Nanobody mutations against a bacterial ArsR-type protein

The surface this nanobody covers on its target, a bacterial HTH arsR-type domain-containing protein, is mostly helical and runs on into a loop. It mixes leucines and phenylalanines with acidic and basic side chains.

Target sequence: MNSIFKALADPTRRKVLELLRERPMTAGELADRFPVSRPTMSAHFAVLKEADLIDSLKIGTTITYQLKLTVLEDALLGFARLFSPTAEEPATPRTDPTPPQEGTTK

Starting nanobody (VHH, 126 residues): QVQLVESGGGLVQPGGSLRLSCVASGFDDEGVFFDAMGWFRQAPGKEREGLSRILLYSDGTTSYSDSVKGRFTISRDNAKNTVYLQMNSLKPEDTAVYYCARLTFILSSLEFEIYWGQGTQVTVSS

A model of the two together, with the target as the first chain:
């Protein structure tokens, strides 16, 4: 499991991603939506940024975040192996980063 | 209330073409963060095989299995909640019941749900 899975484990970070799906938001706007300290929110943003789920733009003292939607979608599809080819396919060359993942369910 | 209804199946000669449609209705999109639709098929005595999928919220990113890549094309009409599968260069091996499926994800609860249509028969025979 990669850093994206760990980033999604926290409900505050999940709510941040839901807010950013609607539009980009400043660090202040995001922090004002939660009953936690500003340092705690900054730590959440750092985790999301390290997971490559959000991007930042700094103009002066203002940091604006935006969701990297395609990164999140690709990760979710990796979890939802329901749309993956069967395990019978020949193995790909070992130089690609495509991990085999469990997830055959009905 | 939720329904996925496939149509467009039938009998066609080898080398022919068909276009399948899947109409989605009755879905409550509250809380849905991400969803995709896909096409599957199942021939008698075989396991269900995934063929193609399309993302519904992004720019419509698509994916194909090797067995149909280059011959089948998935597409979407957002206004009609409809996903299509254009099937070209059909072979007898493509004979199967074709199913539409919808995968939804609710981010707040980290839950995946999958919905299946009833299927439409495609027969490729001379």
């Amino acid at each position: 499991m990669n850093s994206i899975f760990k980033a999604l484990a926290d409900p505050t970070r999940r709510k941040v991603l839901e807010l950013l799906r609607e539009r980009p938001m400043t660090a202040g706007e995001l922090a004002d939506r939660f009953p936690v300290s500003r340092p705690t929110m900054s730590a959440h943003f750092a985790v999301l940024k390290e997971a490559d789920l959000i991007d930042s733009l700094k103009i002066g003292t203002t940091i604006t975040y935006q969701l990297k939607l395609t990164v999140l979608e690709d990760a979710l599809l990796g979890f939802a192996r329901l749309f993956s080819p069967t395990a019978e396919e020949p193995a790909t060359p070992r130089t690609d980063p495509t991990p085999p993942q469990e997830g055959t369910t009905k | 209330q939720v329904q996925l209804v496939e149509s467009g199946g039938g009998l066609v000669q080898p080398g022919g073409s068909l276009r399948l449609s899947c109409v989605a209705s009755g879905f409550d999109d509250e809380g849905v963060f991400f969803d995709a639709m896909g096409w599957f098929r199942q021939a008698p005595g075989k396991e269900r095989e995934g063929l193609s999928r399309i993302l519904l919220y992004s720019d419509g990113t698509t994916s194909y299995s090797d067995s149909v890549k280059g011959r089948f094309t998935i597409s979407r009409d957002n206004a009609k909640n409809t996903v299509y599968l254009q099937m070209n260069s059909l072979k007898p091996e493509d004979t199967a019941v074709y199913y539409c499926a919808r995968l939804t994800f609710i981010l707040s609860s980290l839950e995946f749900e999958i919905y299946w249509g009833q299927g439409t028969q495609v027969t490729v025979s001379s």

All structures and binding changes here come from computation, and none has been checked by experiment. Numbering is sequential along each chain and follows no antibody scheme. Every mutation is in the binder, and each mutant is made from, and compared with, the best design so far.

What does L110V do to the interaction with the target?

Result: Nothing notable is predicted. Valine at this CDR3 position rests against target R14 as leucine does, so the shorter side chain seems sufficient. L110 stays.

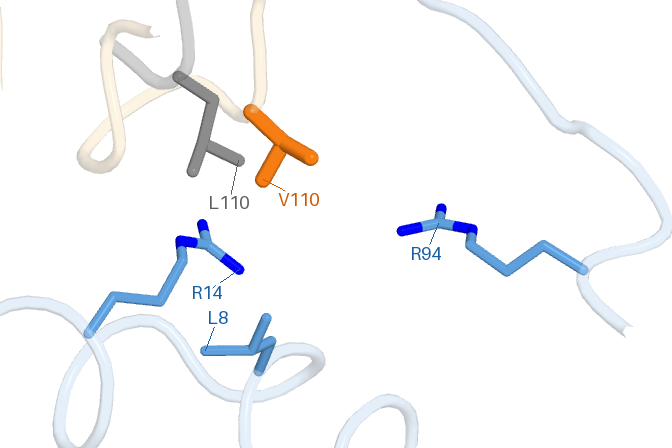
L110V is shown with the old side chain gray, the new one orange, and target L8, R14 and R94 blue. Each close-up shows one of several predicted models, with close polar atoms joined by dashes; the text goes by what most predictions agree on, which may be fewer bonds.

How does Y57E fare against the best design so far?

Result: It fares about equally in the model, and is not kept. In CDR2, tyrosine's packing against target R21 gives way to a salt bridge. The binder also shifts and its S58 loses a hydrogen bond to target E73, which may cancel any gain.

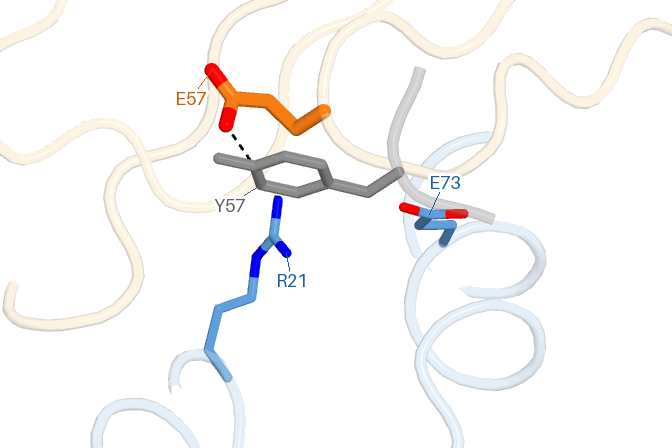
Y57E is shown with target R21 and E73.

Does I114Y weaken binding?

Result: No, it is predicted to strengthen it, and Y114 is carried forward. Isoleucine in CDR3 only grazes target L82, whereas tyrosine packs against it, plausibly because the ring reaches farther. As the pose adjusts, binder W116 also meets target P99.

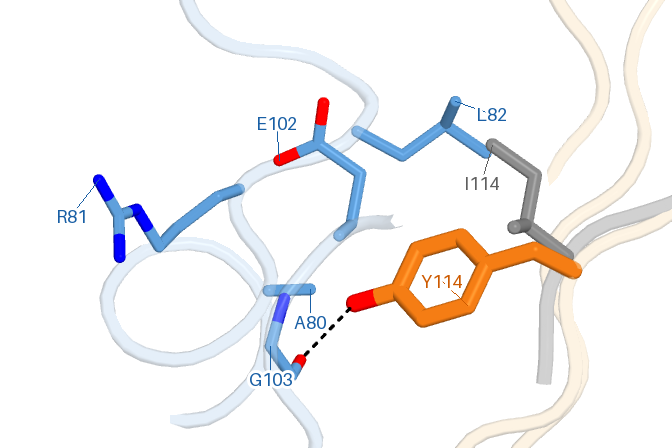
I114Y is overlaid in the new pose, with target A80, R81 and L82.

Could F34R boost the binder's affinity?

Result: No, predicted binding falls sharply, and the mutant is dropped. F34 in CDR1 lies against target E73, L76 and L77, while the arginine mutant cannot be placed reliably. Burying a charge beside two leucines is probably costly, even with a glutamate nearby.

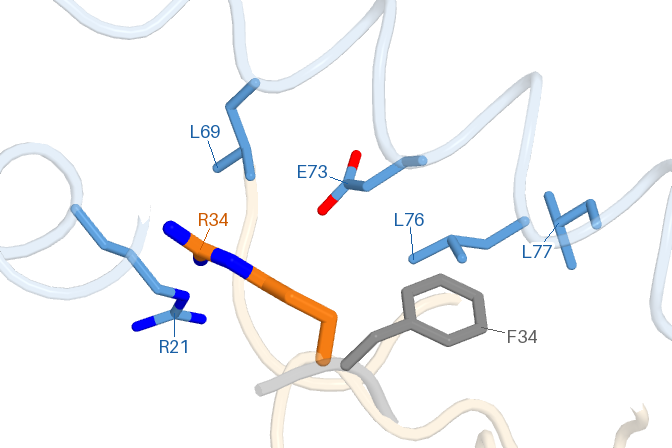
F34R is overlaid on the earlier pose, with target E73, L76 and L77.

What is the expected binding outcome of F34L?

Result: Probably improved binding, making this the best design so far. Leucine touches the same target residues as phenylalanine: E73, L76 and L77. The contacts alone do not explain the gain, though a smaller, flexible hydrophobic side chain may fit this helix more comfortably.

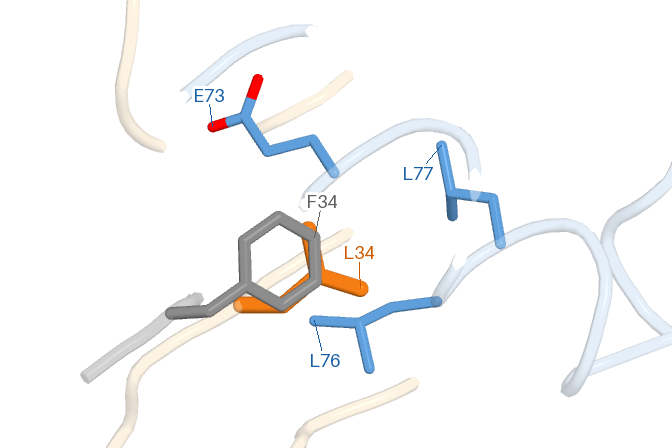
F34L is shown with target E73, L76 and L77.

What effect does F112L have on the interaction?

Result: It loosens the modelled interaction, so F112 stays. The CDR3 phenylalanine spans target L76, F79 and A80, but leucine reaches only A80 in a shifted pose. This hydrophobic patch appears to need the breadth of the ring.

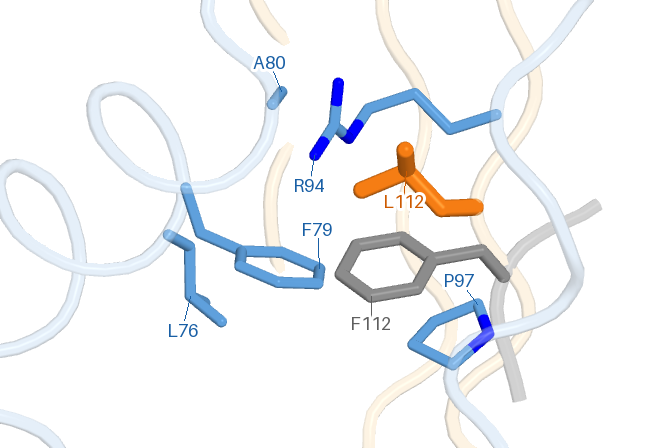
F112L is shown with target L76, F79 and A80.

How does A101R compare with the best design so far?

Result: Predicted binding is about equal, and A101 is retained. The CDR3 alanine touches target F83, whereas arginine finds no lasting partner and the binder adopts a different pose. The contacts leave it unclear why this costs nothing.

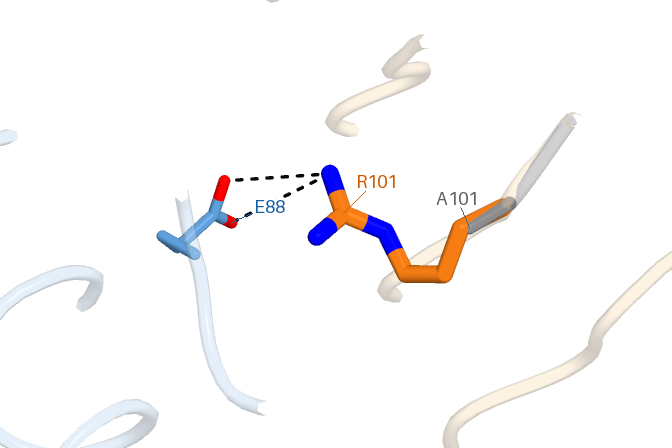
A101R is overlaid in the new pose, with target E88.

Does L107W weaken binding?

Result: Yes, the predicted loss is large, and L107 stays. This CDR3 leucine nestles against target R14 and E18, with a backbone hydrogen bond to R14. Tryptophan yields no trustworthy pose, perhaps because its double ring is too bulky for the site.

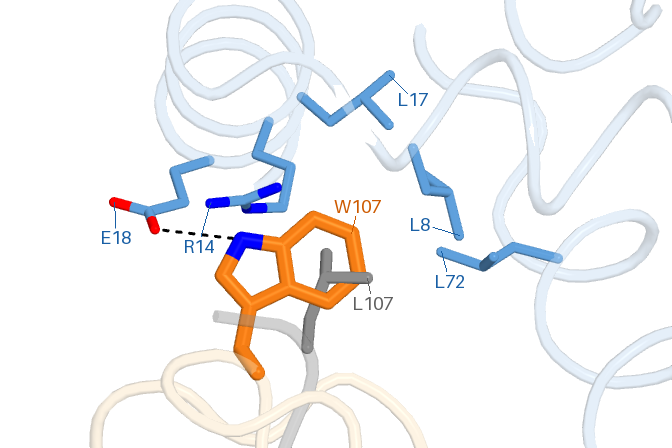
L107W is shown with target L8, R14, L17, E18 and L72.

Could S108E strengthen the hold on the target?

Result: No, binding is expected to stay level, so S108 remains. Both residues at this CDR3 position make backbone hydrogen bonds to target R14 and E18. Reliance on the backbone may explain the tolerance, even though glutamate brings a like charge near E18 and the pose moves.

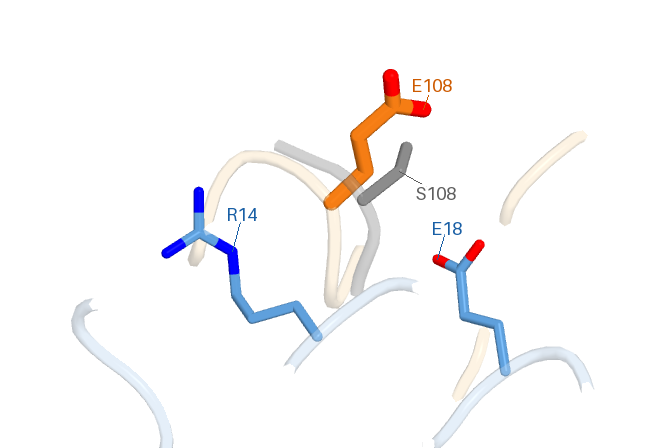
S108E is shown with target R14 and E18.

What binding outcome is expected from Y57N?

Result: Probably stronger binding, and N57 joins L34 and Y114. In the best design so far, tyrosine only brushes target R21, while asparagine makes a backbone hydrogen bond to it in an adjusted pose. The compact, neutral residue may let CDR2 settle in a way that glutamate does not.

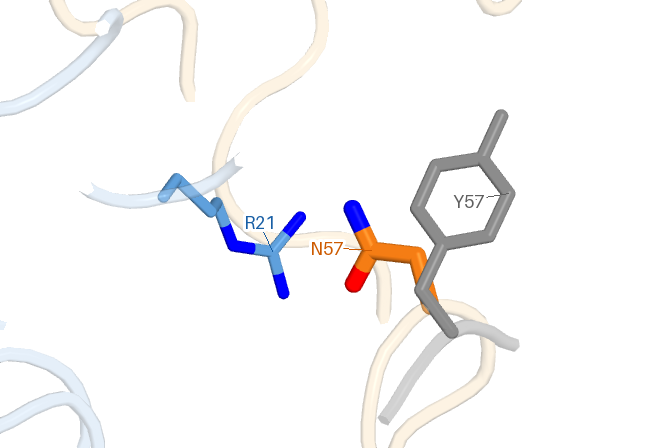
Y57N is shown with target R21.

What does L34V do to the interaction?

Result: It is predicted to loosen it, so L34 is kept. Valine still touches target E73 but loses L76 and L77, and binder F33 slips off L76 as the pose changes. Valine seems too short to reach the two target leucines.

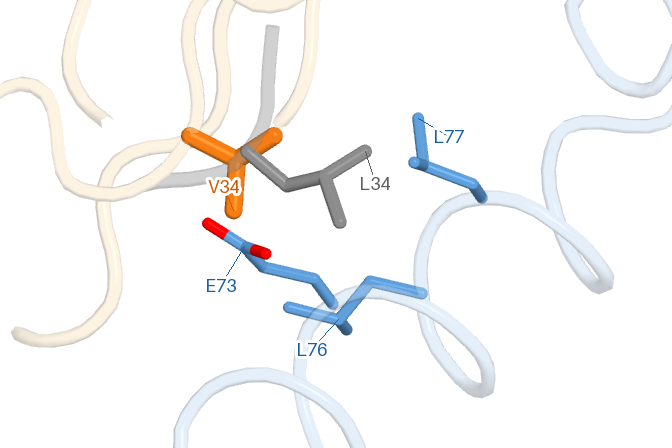
L34V is shown with target E73, L76 and L77.

How does F105Y fare against the best design so far?

Result: It fares worse in the model and is set aside. The CDR3 ring still lies on target L76, and the added hydroxyl hydrogen-bonds to that residue's backbone. However, the binder moves and its F112 loses target L76 and F79, which likely outweighs the new bond.

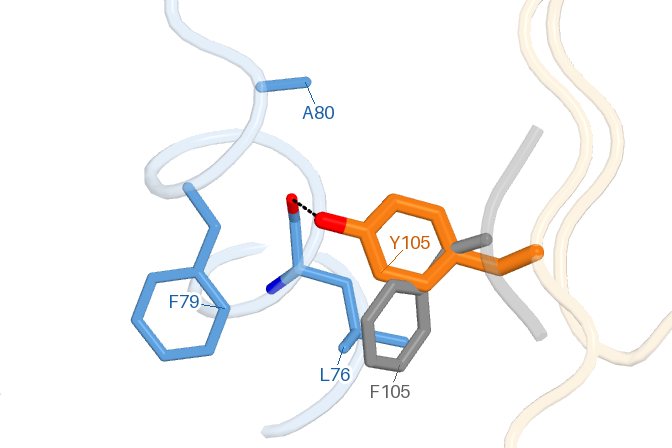
F105Y is shown with target L76, F79 and A80.

Does L34Y weaken binding?

Result: Yes, computed binding is far weaker, and L34 stays. Tyrosine keeps target E73 and L76 but loses L77. In the shifted pose, binder R53 gains a salt bridge with E73, but binder S58 loses its hydrogen bond there, and binder F33 parts from target L69 and L76. A bulky ring with a polar tip apparently unsettles its neighbours.

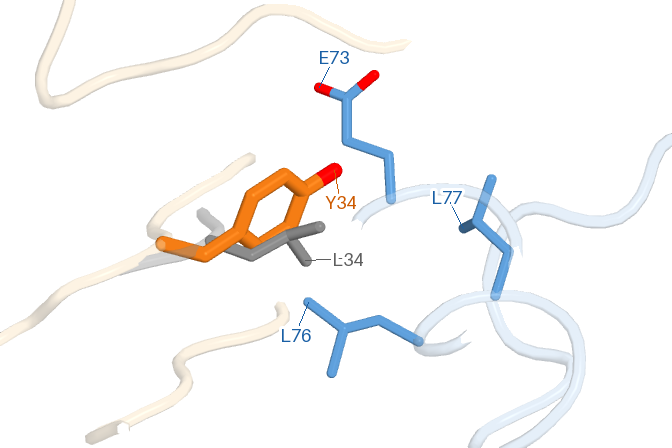
L34Y is shown with target E73, L76 and L77.

Could L107F boost affinity for the target?

Result: No, it greatly reduces predicted affinity and is discarded. Leucine now contacts target L8, R14, L17 and E18. Phenylalanine keeps these and the backbone bond to R14, and adds target L72, yet binder S108 loses its backbone bond to E18. The ring may push the loop out of position, so touching more residues need not mean a better fit.

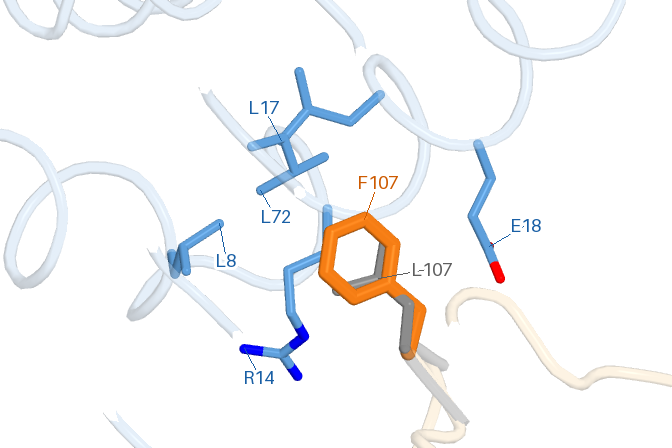
L107F is overlaid in the new pose, with target L8, R14, L17, E18 and L72.

What is the expected binding outcome of L107D?

Result: Probably much diminished binding, so leucine remains. No dependable pose emerges for the mutant. Aspartate might pair with target R14, but it would replace leucine's hydrophobic contact with target L8 and L17 by a negative charge near target E18.

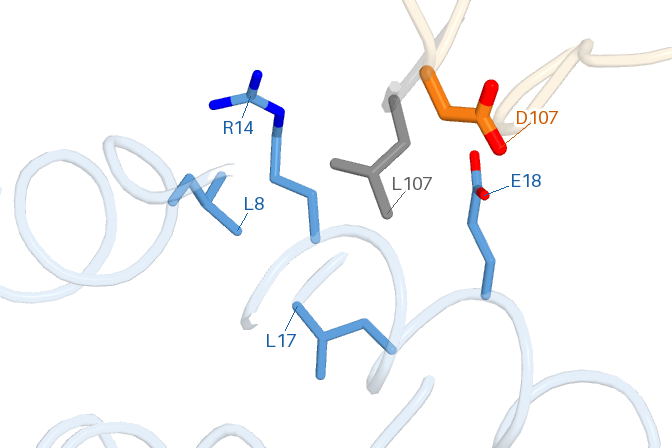
L107D is overlaid on the earlier pose, with target L8, R14, L17 and E18.

How does L110Y affect the interaction?

Result: The modelled interaction loosens, and L110 is retained. Both side chains lie against target L8 and R14, so the contacts give no clear cause. The pose does move, and since valine is tolerated here, excess bulk is a reasonable guess.

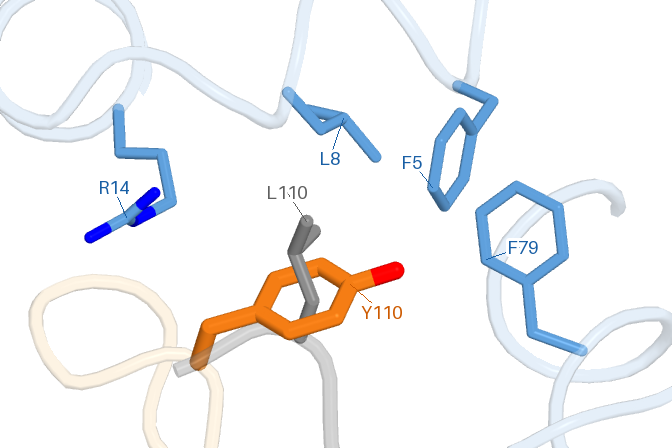
L110Y is shown with target F5, L8, R14 and F79.

How does F112L fare now that the best design so far carries N57?

Result: It is again predicted to fare worse, and F112 stays. Leucine once more holds only target A80, giving up L76 and F79 as the binder shifts. The same loss in two backgrounds supports a role for the aromatic ring.

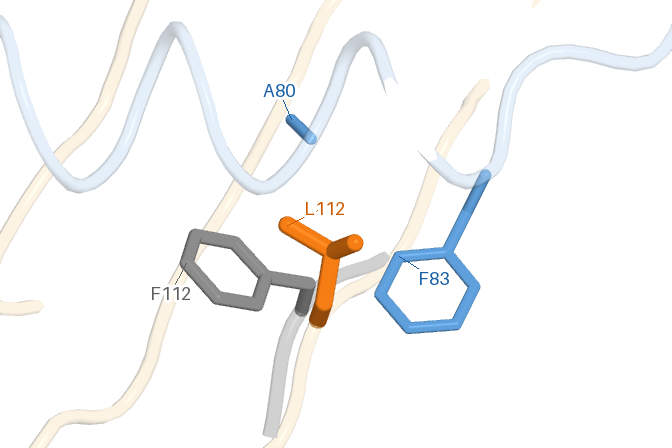
F112L is overlaid in the new pose, with target A80 and F83.

Does T61R weaken binding?

Result: No, it strengthens predicted binding, and R61 is adopted. Threonine in CDR2 has no persistent target contact, whereas arginine, with a shift in pose, forms salt bridges with target E73 and D74. Its length and positive charge seem well matched to this acidic pair.

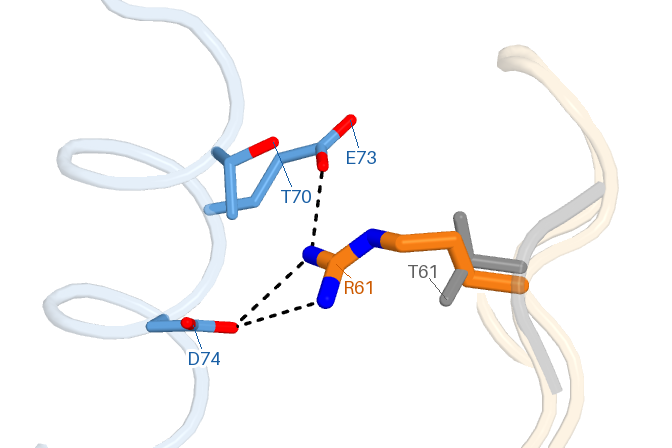
T61R is shown with target T70, E73 and D74.

Could L107Q boost binding?

Result: No, it is expected to reduce binding, and L107 stays. Glutamine keeps the backbone bond and packing with target R14 and adds hydrogen bonds to R14 and E18, but no longer packs against E18. Binder F33 moves from target L69 and L76 to R14 and L17, ceding its backbone bond with target R21 to binder V32. The polar gains apparently do not repay this rearrangement.

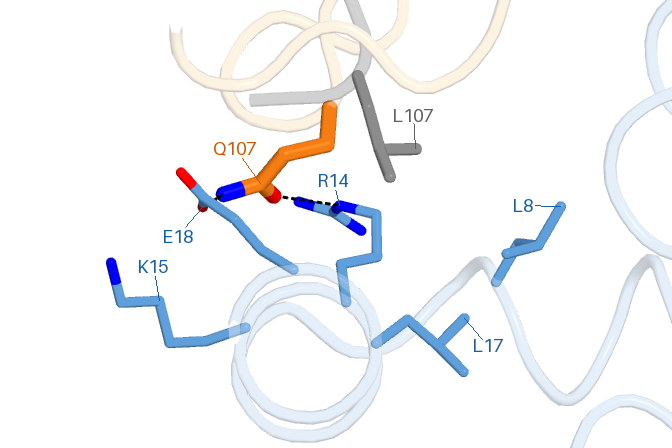
L107Q is shown with target L8, R14, L17 and E18.

The best design overall is F34L/Y57N/T61R/I114Y, which is predicted to bind far better than the starting nanobody and has a confidently modelled interface.

Final sequence: QVQLVESGGGLVQPGGSLRLSCVASGFDDEGVFLDAMGWFRQAPGKEREGLSRILLNSDGRTSYSDSVKGRFTISRDNAKNTVYLQMNSLKPEDTAVYYCARLTFILSSLEFEYYWGQGTQVTVSS

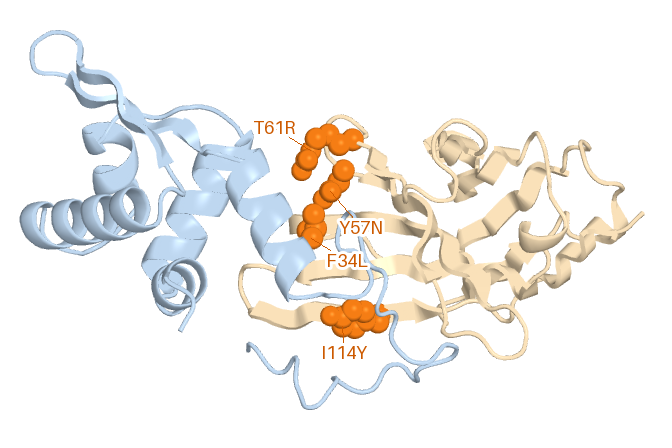
The final complex is shown with the target pale blue, the binder pale orange, and the side chains that differ from the start as orange spheres.

Against this target, the predictions favor hydrophobic side chains of closely matched size. Leucine is preferred at binder position 34, against target E73, L76 and L77, and at 107, beside target R14 and E18. Phenylalanines at binder positions 105 and 112 together cover target L76, F79 and A80, and tyrosine at 114 extends the packing to target L82. Leucine or valine serves at binder position 110. In CDR2, the predictions favor asparagine at 57, with its backbone bond to target R21, and arginine at 61, facing target E73 and D74.

In the binder, the predictions argue against charged or polar replacements at 34 and 107, aromatic bulk at 34, 107 and 110, a side chain as short as valine at 34, a hydroxyl on the ring at 105, and loss of the ring at 112. An added hydrogen bond or salt bridge seems to help only when the neighbouring contacts survive.